# Reading a nanobody's interface with a Hydra splicing factor

The surface this nanobody covers is mostly helical, with hydrophobic side chains set among lysines and glutamines and a serine-bearing loop alongside. It belongs to splicing factor, arginine/serine-rich 19-like, from Hydra vulgaris, and the sequence may represent just one domain.

Target sequence: MKERSENMGSSKPKSTDYLMRRAKVEEQMKRVLKVYFKNREITKEEYKNILKKAVPQVTLSDSPIIPAKIQSLMTKFVRKCKGQRLREDKKSTKTATKTATKTKKEFAEQQR

Starting nanobody (VHH): EVQLVESGGGLVQAGGSLRLSCVASGITISDDVLAWYRQPPGNERDWVATIFDEITFYADSVKGRFTVSRDNAKNTLYLQMNSLEPEDTATYYCWDIMDDIWGQGTLVTVSS

This is the structural model for those sequences.
């Protein structure tokens, strides 16, 4: 499964209404995400990935575009990205610490 | 590890109802953005519904007929499908959008 949700309607022409709605949704999401990006809470790659995953969820709906719902969705994505990065950093630190401790032990044994 | 397992698919006559379940493990679904997608025979995977917190979004084709919900105590996502039509025939998938994890799918066949 190479492509996920973003394949919906890919084989069909996009209507003007769809394109206008997509642009409006994307603008609202970018407005929220730009704050997090400027505050260095997400990376450029994370910014792009969040938009790719989230824009279809709202665009393909016929629901009114509600800024509070957009903000809630963006905030959940940002919090998830920060949590994943924190867990990955802890993993890397543990591995580096284990390696450093192992090297110290080997060096100390050698000096005996 | 995150795992999603769909169930509840089967054969149903047009006008009928069916409830799909998606049991999650390795995550707490109350913290995630979750979706239902469907793949009609010989076609691309189409978005159906998305849920996070108390907020829901639906594809135009299912709005008013389908309801996405969750039971946080059972760590389970649901899709209640009412007034089923033959065009609803598809394999239905749940998706953890933020972890990018899909279930195996459950087949729904709606006969006329």
């Amino acid at each position: 499964m190479k492509e996920r949700s973003e394949n919906m309607g890919s084989s069909k022409p996009k209507s003007t209404d769809y394109l206008m709605r997509r642009a409006k949704v994307e603008e609202q999401m970018k407005r929220v995400l730009k704050v997090y990006f400027k505050n260095r809470e997400i990376t450029k790659e994370e910014y792009k990935n969040i938009l790719k995953k989230a824009v279809p969820q709202v665009t393909l709906s016929d629901s009114p575009i509600i800024p509070a719902k957009i903000q809630s969705l963006m905030t959940k994505f940002v919090r998830k990205c920060k949590g994943q990065r924190l867990r990955e950093d802890k993993k890397s630190t543990k591995t580096a610490t284990k390696t450093a401790t192992k090297t110290k032990k080997e060096f100390a044994e050698q000096q005996r | 590890e995150v795992q999603l397992v769909e169930s509840g698919g089967g054969l149903v006559q047009a006008g009928g109802s069916l409830r799909l379940s998606c049991v999650a493990s390795g995550i707490t679904i109350s913290d995630d953005v979750l979706a239902w997608y469907r793949q009609p025979p010989g076609n691309e995977r189409d978005w159906v519904a998305t849920i996070f917190d108390e907020i829901t979004f639906y594809a135009d084709s299912v709005k008013g007929r389908f309801t996405v919900s969750r039971d946080n105590a059972k760590n389970t996502l649901y899709l209640q499908m009412n007034s089923l039509e033959p065009e609803d025939t598809a394999t239905y998938y749940c998706w953890d959008i933020m972890d990018d994890i899909w279930g195996q799918g459950t087949l729904v066949t709606v006969s006329s």

Residues are numbered sequentially along each chain, without an antibody numbering scheme. All structures, and all verdicts on whether binding rises, falls or holds, come from computation rather than measurement. Each step makes one or more replacements in the binder and is compared with the current lead, the best design up to that point.

## The lysine-rich helix and the neighboring loop

With p.Asp31Ser/p.Ala59Ile, the predicted affinity of the binder for the target stays about where it was. In CDR1, serine only grazes target Lys76, as aspartate does. In CDR2, Ala59 has no stable partner, and the larger isoleucine merely brushes target Leu60. Both positions seem too peripheral for these replacements to matter much, and the starting design remains the current lead.

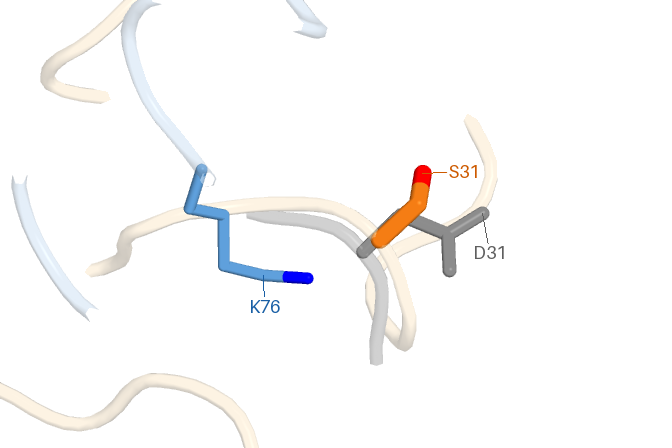
Binder replacement p.Asp31Ser beside target Lys76, with the old side chain gray, the new one orange and target residues blue. Here and below, any dashes link polar atoms that lie close in one sampled model; the text goes by what most predictions agree on, which may be fewer bonds.

For p.Phe57Tyr, predicted binding goes up. This CDR2 ring still lies against target Val58 and Ser61, but exchanges Lys69 for Ser63, while binder Asp60 stops packing against target Asp62. The added hydroxyl plausibly suits the polar loop, and less crowding between like charges may help too. Tyr57 enters the current lead.

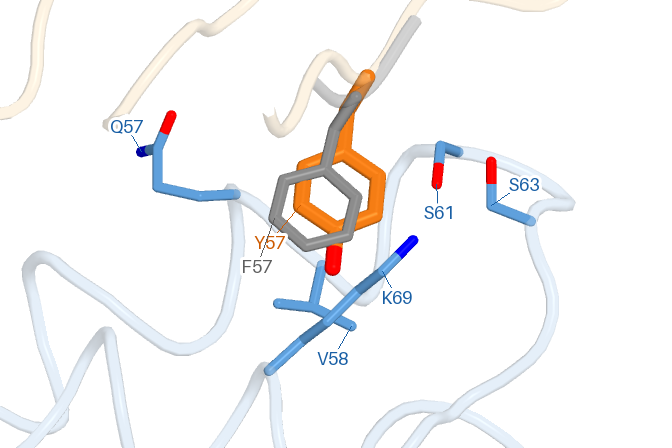
Replacement p.Phe57Tyr among target Gln57, Val58, Ser61, Ser63 and Lys69.

The pair p.Asp32Glu/p.Ile97Val is a computed improvement. The longer acid in CDR1 keeps the salt bridge to target Lys80, and neighboring binder Asp31 gains a backbone hydrogen bond to Lys76. In CDR3, valine still packs against target Lys53 and Gln57, but lacks isoleucine's contact with Phe77 and its backbone hydrogen bond to Lys53. Glutamate's reach may let CDR1 settle more comfortably, though neither replacement can be credited separately. Both are carried forward.

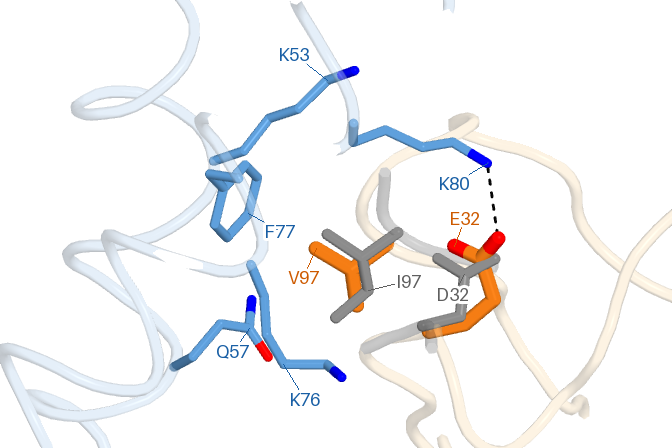
Replacements p.Ile97Val/p.Asp32Glu with target Lys53, Gln57, Lys76, Phe77 and Lys80.

## Around target Leu73

With p.Val33Ile, the modelled binder appears to hold the target far less tightly. Valine in CDR1 rests on target Leu73 and Lys76, whereas isoleucine keeps Lys76 and trades Leu73 for Phe77. Binder Trp47 and Trp95 gain packing, but Asp53 loses its packing on target Lys76, Val97 leaves Gln57, and the backbone hydrogen bond to Lys53 passes from Met98 to Val97. In these surroundings, an extra methylene seems to unsettle the fit and reduce the cover over Leu73. Val33 stays.

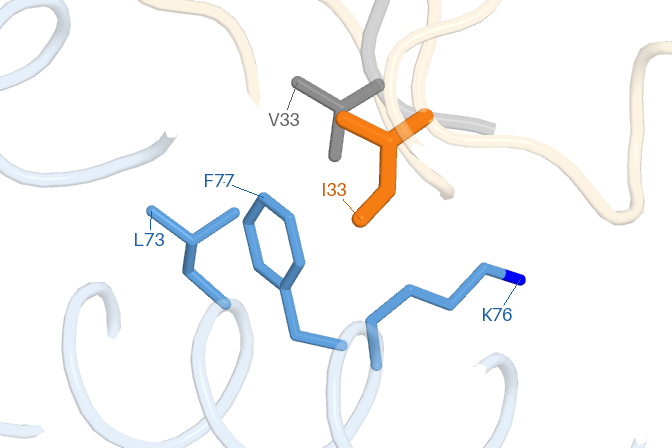
Replacement p.Val33Ile next to target Leu73, Lys76 and Phe77.

Once p.Phe52Ile is made, the predicted interaction is severely undermined. The CDR2 phenylalanine spans target Ser72, Leu73 and Lys76, while isoleucine reaches only Leu73. Binder Asp53 also stops packing on Lys76. A flat ring can cover both a leucine and the hydrocarbon stem of a lysine, which a compact branched chain apparently cannot do here. The current lead keeps Phe52.

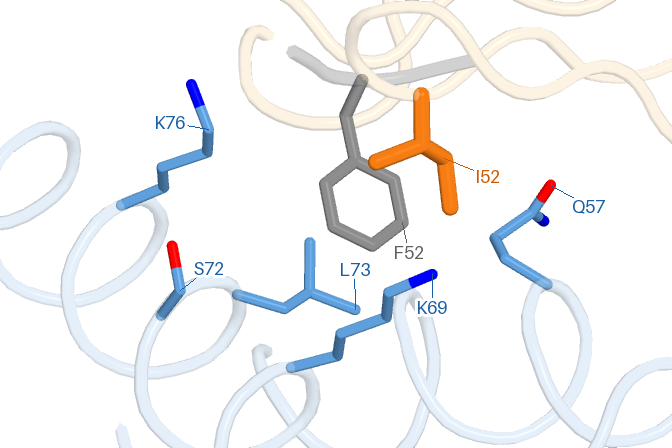
Replacement p.Phe52Ile facing target Gln57, Lys69, Ser72, Leu73 and Lys76.

## The Ser61 loop and the charged contacts

The mutant p.Tyr57Ser/p.Tyr58Trp shows diminished binding in the prediction. Serine retains target Ser61 but gives up the tyrosine's packing on Val58 and Ser63. Next door in CDR2, Tyr58 only skims Ser61, and tryptophan finds no lasting partner. Binder Asp99 gains packing on target Lys80. Losing the ring at 57 is a likely cost, though the pair leaves that unproven. Neither replacement is kept.

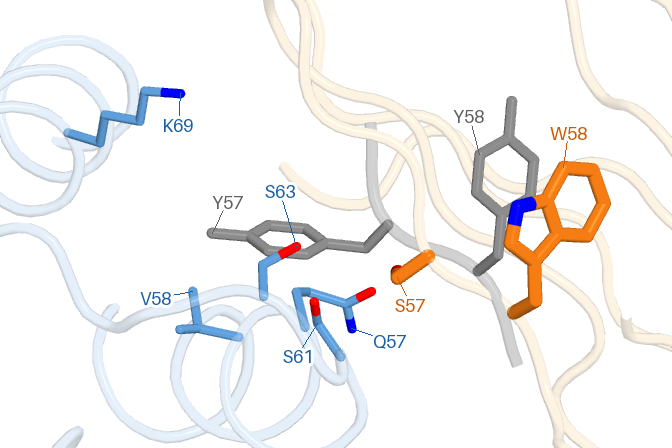
Replacements p.Tyr57Ser/p.Tyr58Trp near target Gln57, Val58, Ser61, Ser63 and Lys69.

With p.Tyr57His/p.Asp99Glu, computed affinity falls sharply. Histidine packs on target Ser61 and hydrogen-bonds to Ser63, but misses Val58. In CDR3, glutamate preserves aspartate's salt bridge to target Lys80 and hydrogen bond to Gln84, adding packing on Lys80 and a bridge to Arg87. Meanwhile, binder Trp47 loses its packing on Ser61, and Phe52 and Asp53 lose theirs on Lys76. Exposed polar bonds compete with water and may be poor compensation for lost packing. The pair is dropped.

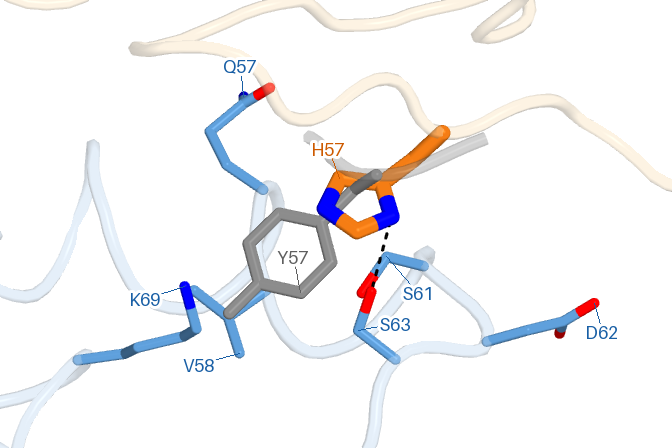
Replacement p.Tyr57His with target Gln57, Val58, Ser61, Asp62, Ser63 and Lys69.

For p.Ile27Val/p.Asp53Glu, predicted binding goes down. Either side chain at CDR1 position 27 makes only glancing contact with target Lys80. In CDR2, glutamate maintains the packing and salt bridge with Lys76 but loses aspartate's hydrogen bond to target Ser72. The shorter acid may be better sized to serve both partners, although an effect of Val27 cannot be excluded. The current lead is unchanged.

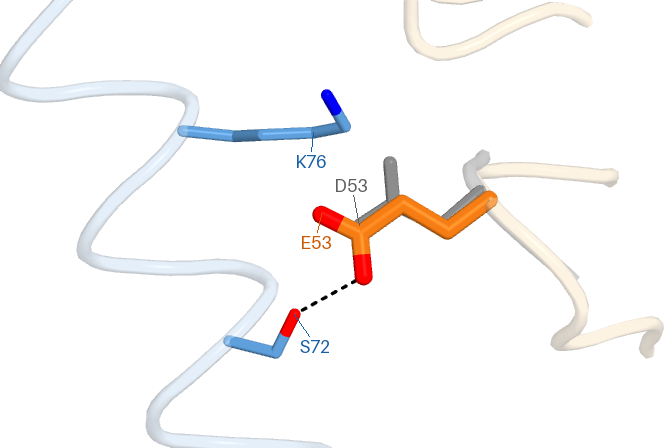
Replacement p.Asp53Glu beside target Ser72 and Lys76.

The pair p.Ile27Leu/p.Asp99Gly is a computed setback. Leucine loses even the faint contact with target Lys80. Glycine, having no side chain, forfeits the Lys80 salt bridge and the Gln84 hydrogen bond, and only brushes Lys53 and Lys80. Those losses, or a more flexible CDR3, could explain the result, but the replacements are not tested apart. Both are set aside.

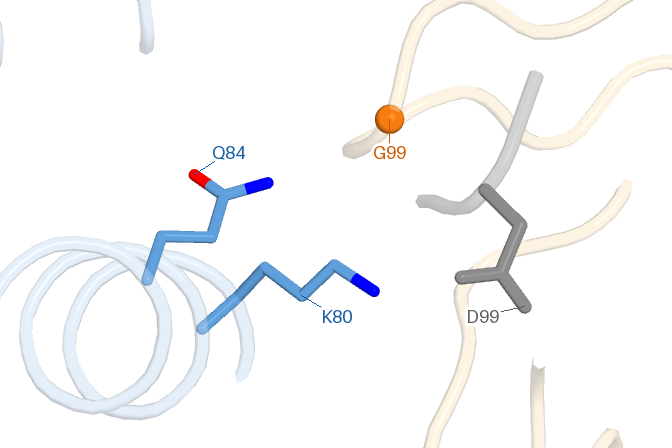
Replacement p.Asp99Gly near target Lys80 and Gln84.

## The Phe77 patch and the Lys69 edge

With p.Ala35Ser/p.Met98Tyr, the modelled binder appears to bind less tightly. Serine in CDR1 turns a marginal contact with target Gln57 into a hydrogen bond. In CDR3, tyrosine keeps methionine's backbone hydrogen bond to target Lys53 and its packing on Phe77 and Lys80, leaves Lys76, and adds packing on Lys53, Cys81 and Gln84. Binder Val33 also gains Phe77. These richer contacts do not explain the decline; burying a hydroxyl or fitting a rigid ring may carry a cost. Ala35 and Met98 remain.

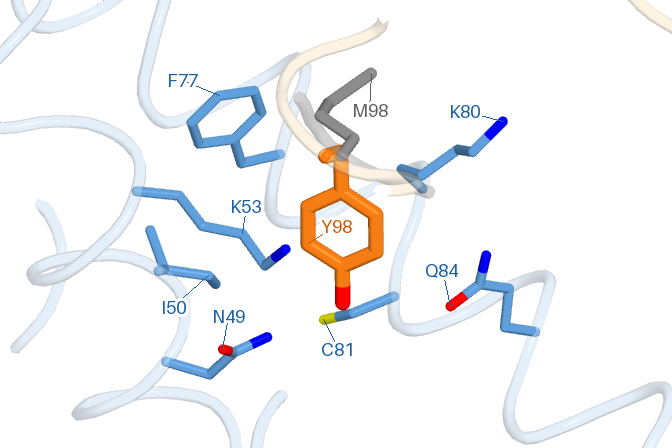
Replacement p.Met98Tyr among target Asn49, Ile50, Lys53, Phe77, Lys80, Cys81 and Gln84.

Once p.Ile55Gln is made, the interaction is predicted to weaken. Both CDR2 side chains pack on target Lys69, so the contacts show no obvious cause. Isoleucine may simply be the better match for the lysine's nonpolar stem, since glutamine brings an amide without gaining a hydrogen bond. Ile55 is retained.

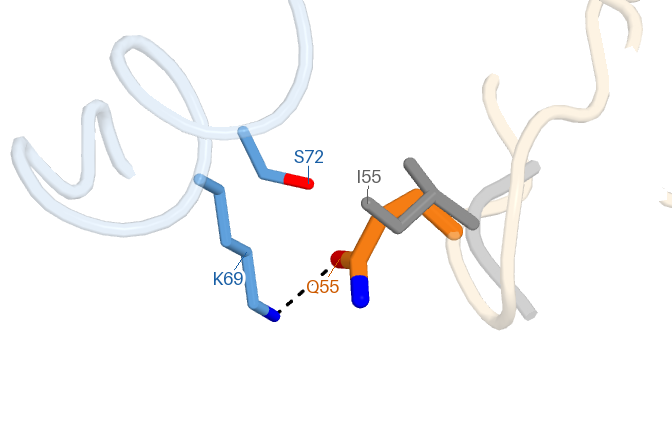
Replacement p.Ile55Gln beside target Lys69 and Ser72.

The mutant p.Tyr57Leu/p.Met98Asp has greatly diminished predicted binding. The binder shifts on the target: leucine abandons Val58, Ser61 and Ser63 for Gln71, and aspartate hydrogen-bonds to Ser72 in place of methionine's contacts with Lys53, Lys76, Phe77 and Lys80. Binder Asp53 and Val97 lose their packing on Lys76 and Gln57, respectively, and Asp99 loses its Lys80 salt bridge. Removing a ring while putting a charge by a hydrophobic patch probably disrupts the seating, with each replacement's share unknown. Neither goes forward.

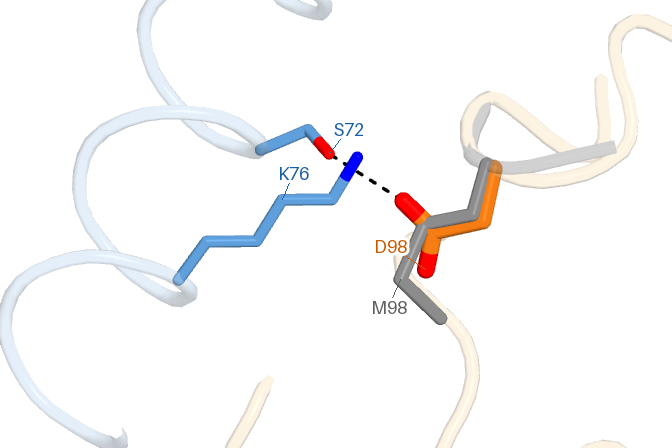
Replacement p.Met98Asp with target Ser72 and Lys76, the old binder superimposed on the new pose.

## Between target Gln57 and Lys76

With p.Tyr57Glu, the expected affinity falls. Glutamate hydrogen-bonds to target Ser61 and Ser63, packs on Ser61 and forms a salt bridge with Lys69, but no longer covers Val58. Since this replacement comes alone, it suggests that polar bonds here do not make up for the ring's nonpolar surface. Tyr57 stays.

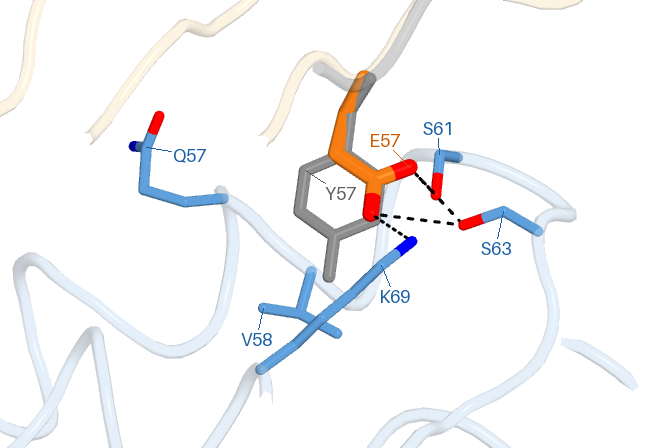
Replacement p.Tyr57Glu among target Gln57, Val58, Ser61, Ser63 and Lys69.

For p.Tyr57Phe, computed binding goes down. The restored phenylalanine packs on target Val58 and Ser61 and returns from Ser63 to Lys69, while binder Val97 loses contact with Gln57. This agrees with the earlier comparison of the two rings, now with Glu32 and Val97 present. The hydroxyl seems to add something beyond aromatic packing, and the current lead keeps it.

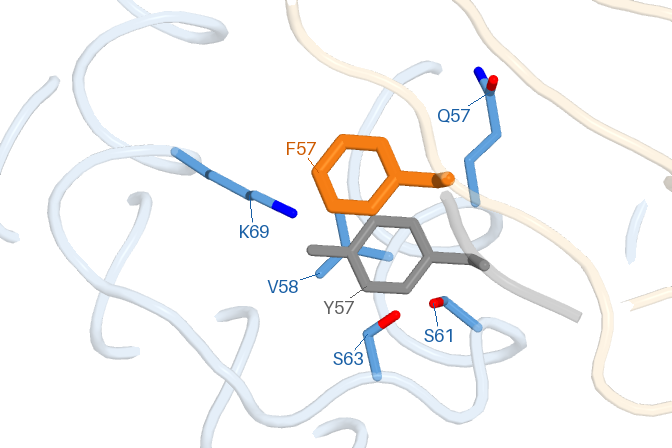
Replacement p.Tyr57Phe with target Gln57, Val58, Ser61, Ser63 and Lys69.

The replacement p.Phe52Met is a predicted setback. Methionine holds target Leu73 and reaches Val58, but releases Ser72 and Lys76, and the binder changes position. Binder Asp99 gains packing on Lys80, while Asp31 loses its backbone hydrogen bond to Lys76 and Trp47 leaves Ser61. As with isoleucine, hydrophobicity without the ring's shape seems insufficient. Phe52 remains.

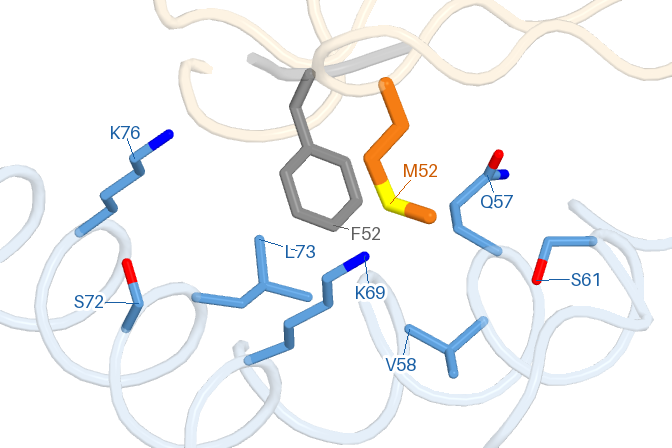
Replacement p.Phe52Met facing target Gln57, Val58, Ser61, Lys69, Ser72, Leu73 and Lys76.

With p.Val33Ile/p.Thr50Leu, the modelled binder appears to bind more tightly. Ile33 again trades target Leu73 for Phe77 while keeping Lys76. This time, CDR2 position 50 gives up threonine's hydrogen bond to target Gln57 and packs a leucine on Leu73. Binder Trp47 gains a hydrogen bond and packing with Gln57, and Thr56 gains a backbone hydrogen bond to Lys69. The losses are binder Val97's packing on Gln57, Met98's on Lys76, and Asp99's salt bridge to Lys80.

Because Ile33 alone fares so poorly, Leu50 makes the difference, probably by covering the leucine that Ile33 vacates. Leu50 is not tested alone, so whether it needs Ile33 is unknown. Both replacements enter the current lead.

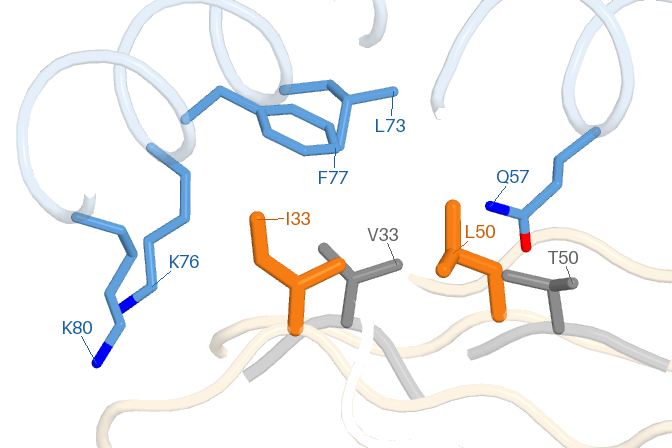
Replacements p.Val33Ile/p.Thr50Leu with target Gln57, Leu73, Lys76, Phe77 and Lys80.

## The whole interface

The best design overall carries p.Asp32Glu/p.Val33Ile/p.Thr50Leu/p.Phe57Tyr/p.Ile97Val. It is predicted to bind far better than the starting nanobody, and its interface is modelled with confidence.

Final sequence: EVQLVESGGGLVQAGGSLRLSCVASGITISDEILAWYRQPPGNERDWVALIFDEITYYADSVKGRFTVSRDNAKNTLYLQMNSLEPEDTATYYCWDVMDDIWGQGTLVTVSS

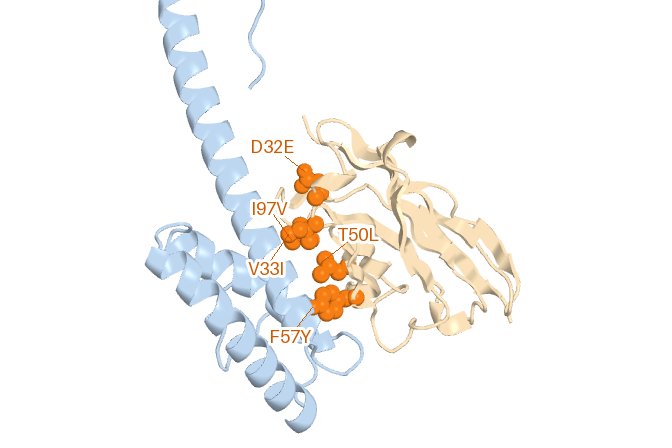
The final complex, with the target pale blue, the binder pale orange and side chains that differ from the start as orange spheres.

The predictions favor nonpolar cover over target Leu73 and Phe77. Binder Phe52 and Leu50 supply it at Leu73, and Ile33, Val97 and Met98 at Phe77. Position 52 does best with its aromatic ring, and Ile55 suits the stem of target Lys69. At binder position 57, tyrosine is preferred. In the final model it rests on target Val58, Ser61 and Lys69, so its advantage cannot be pinned on the earlier Ser63 contact alone.

Around this core, the favored design pairs binder Glu32 with target Lys80, Asp53 with Lys76, and Asp99 with Gln84. In the framework, binder Trp47 lies on target Gln57, Leu60 and Ser61, and binder Lys63 forms a salt bridge with target Asp62.

The predictions argue against removing the rings at binder positions 52 and 57, putting glutamine at 55, or introducing Ile33 without Leu50. More tentatively, since the evidence comes from paired replacements, they discourage changing Asp53, Met98 or Asp99. Above all, they favor keeping close nonpolar packing over trading it for extra hydrogen bonds or salt bridges.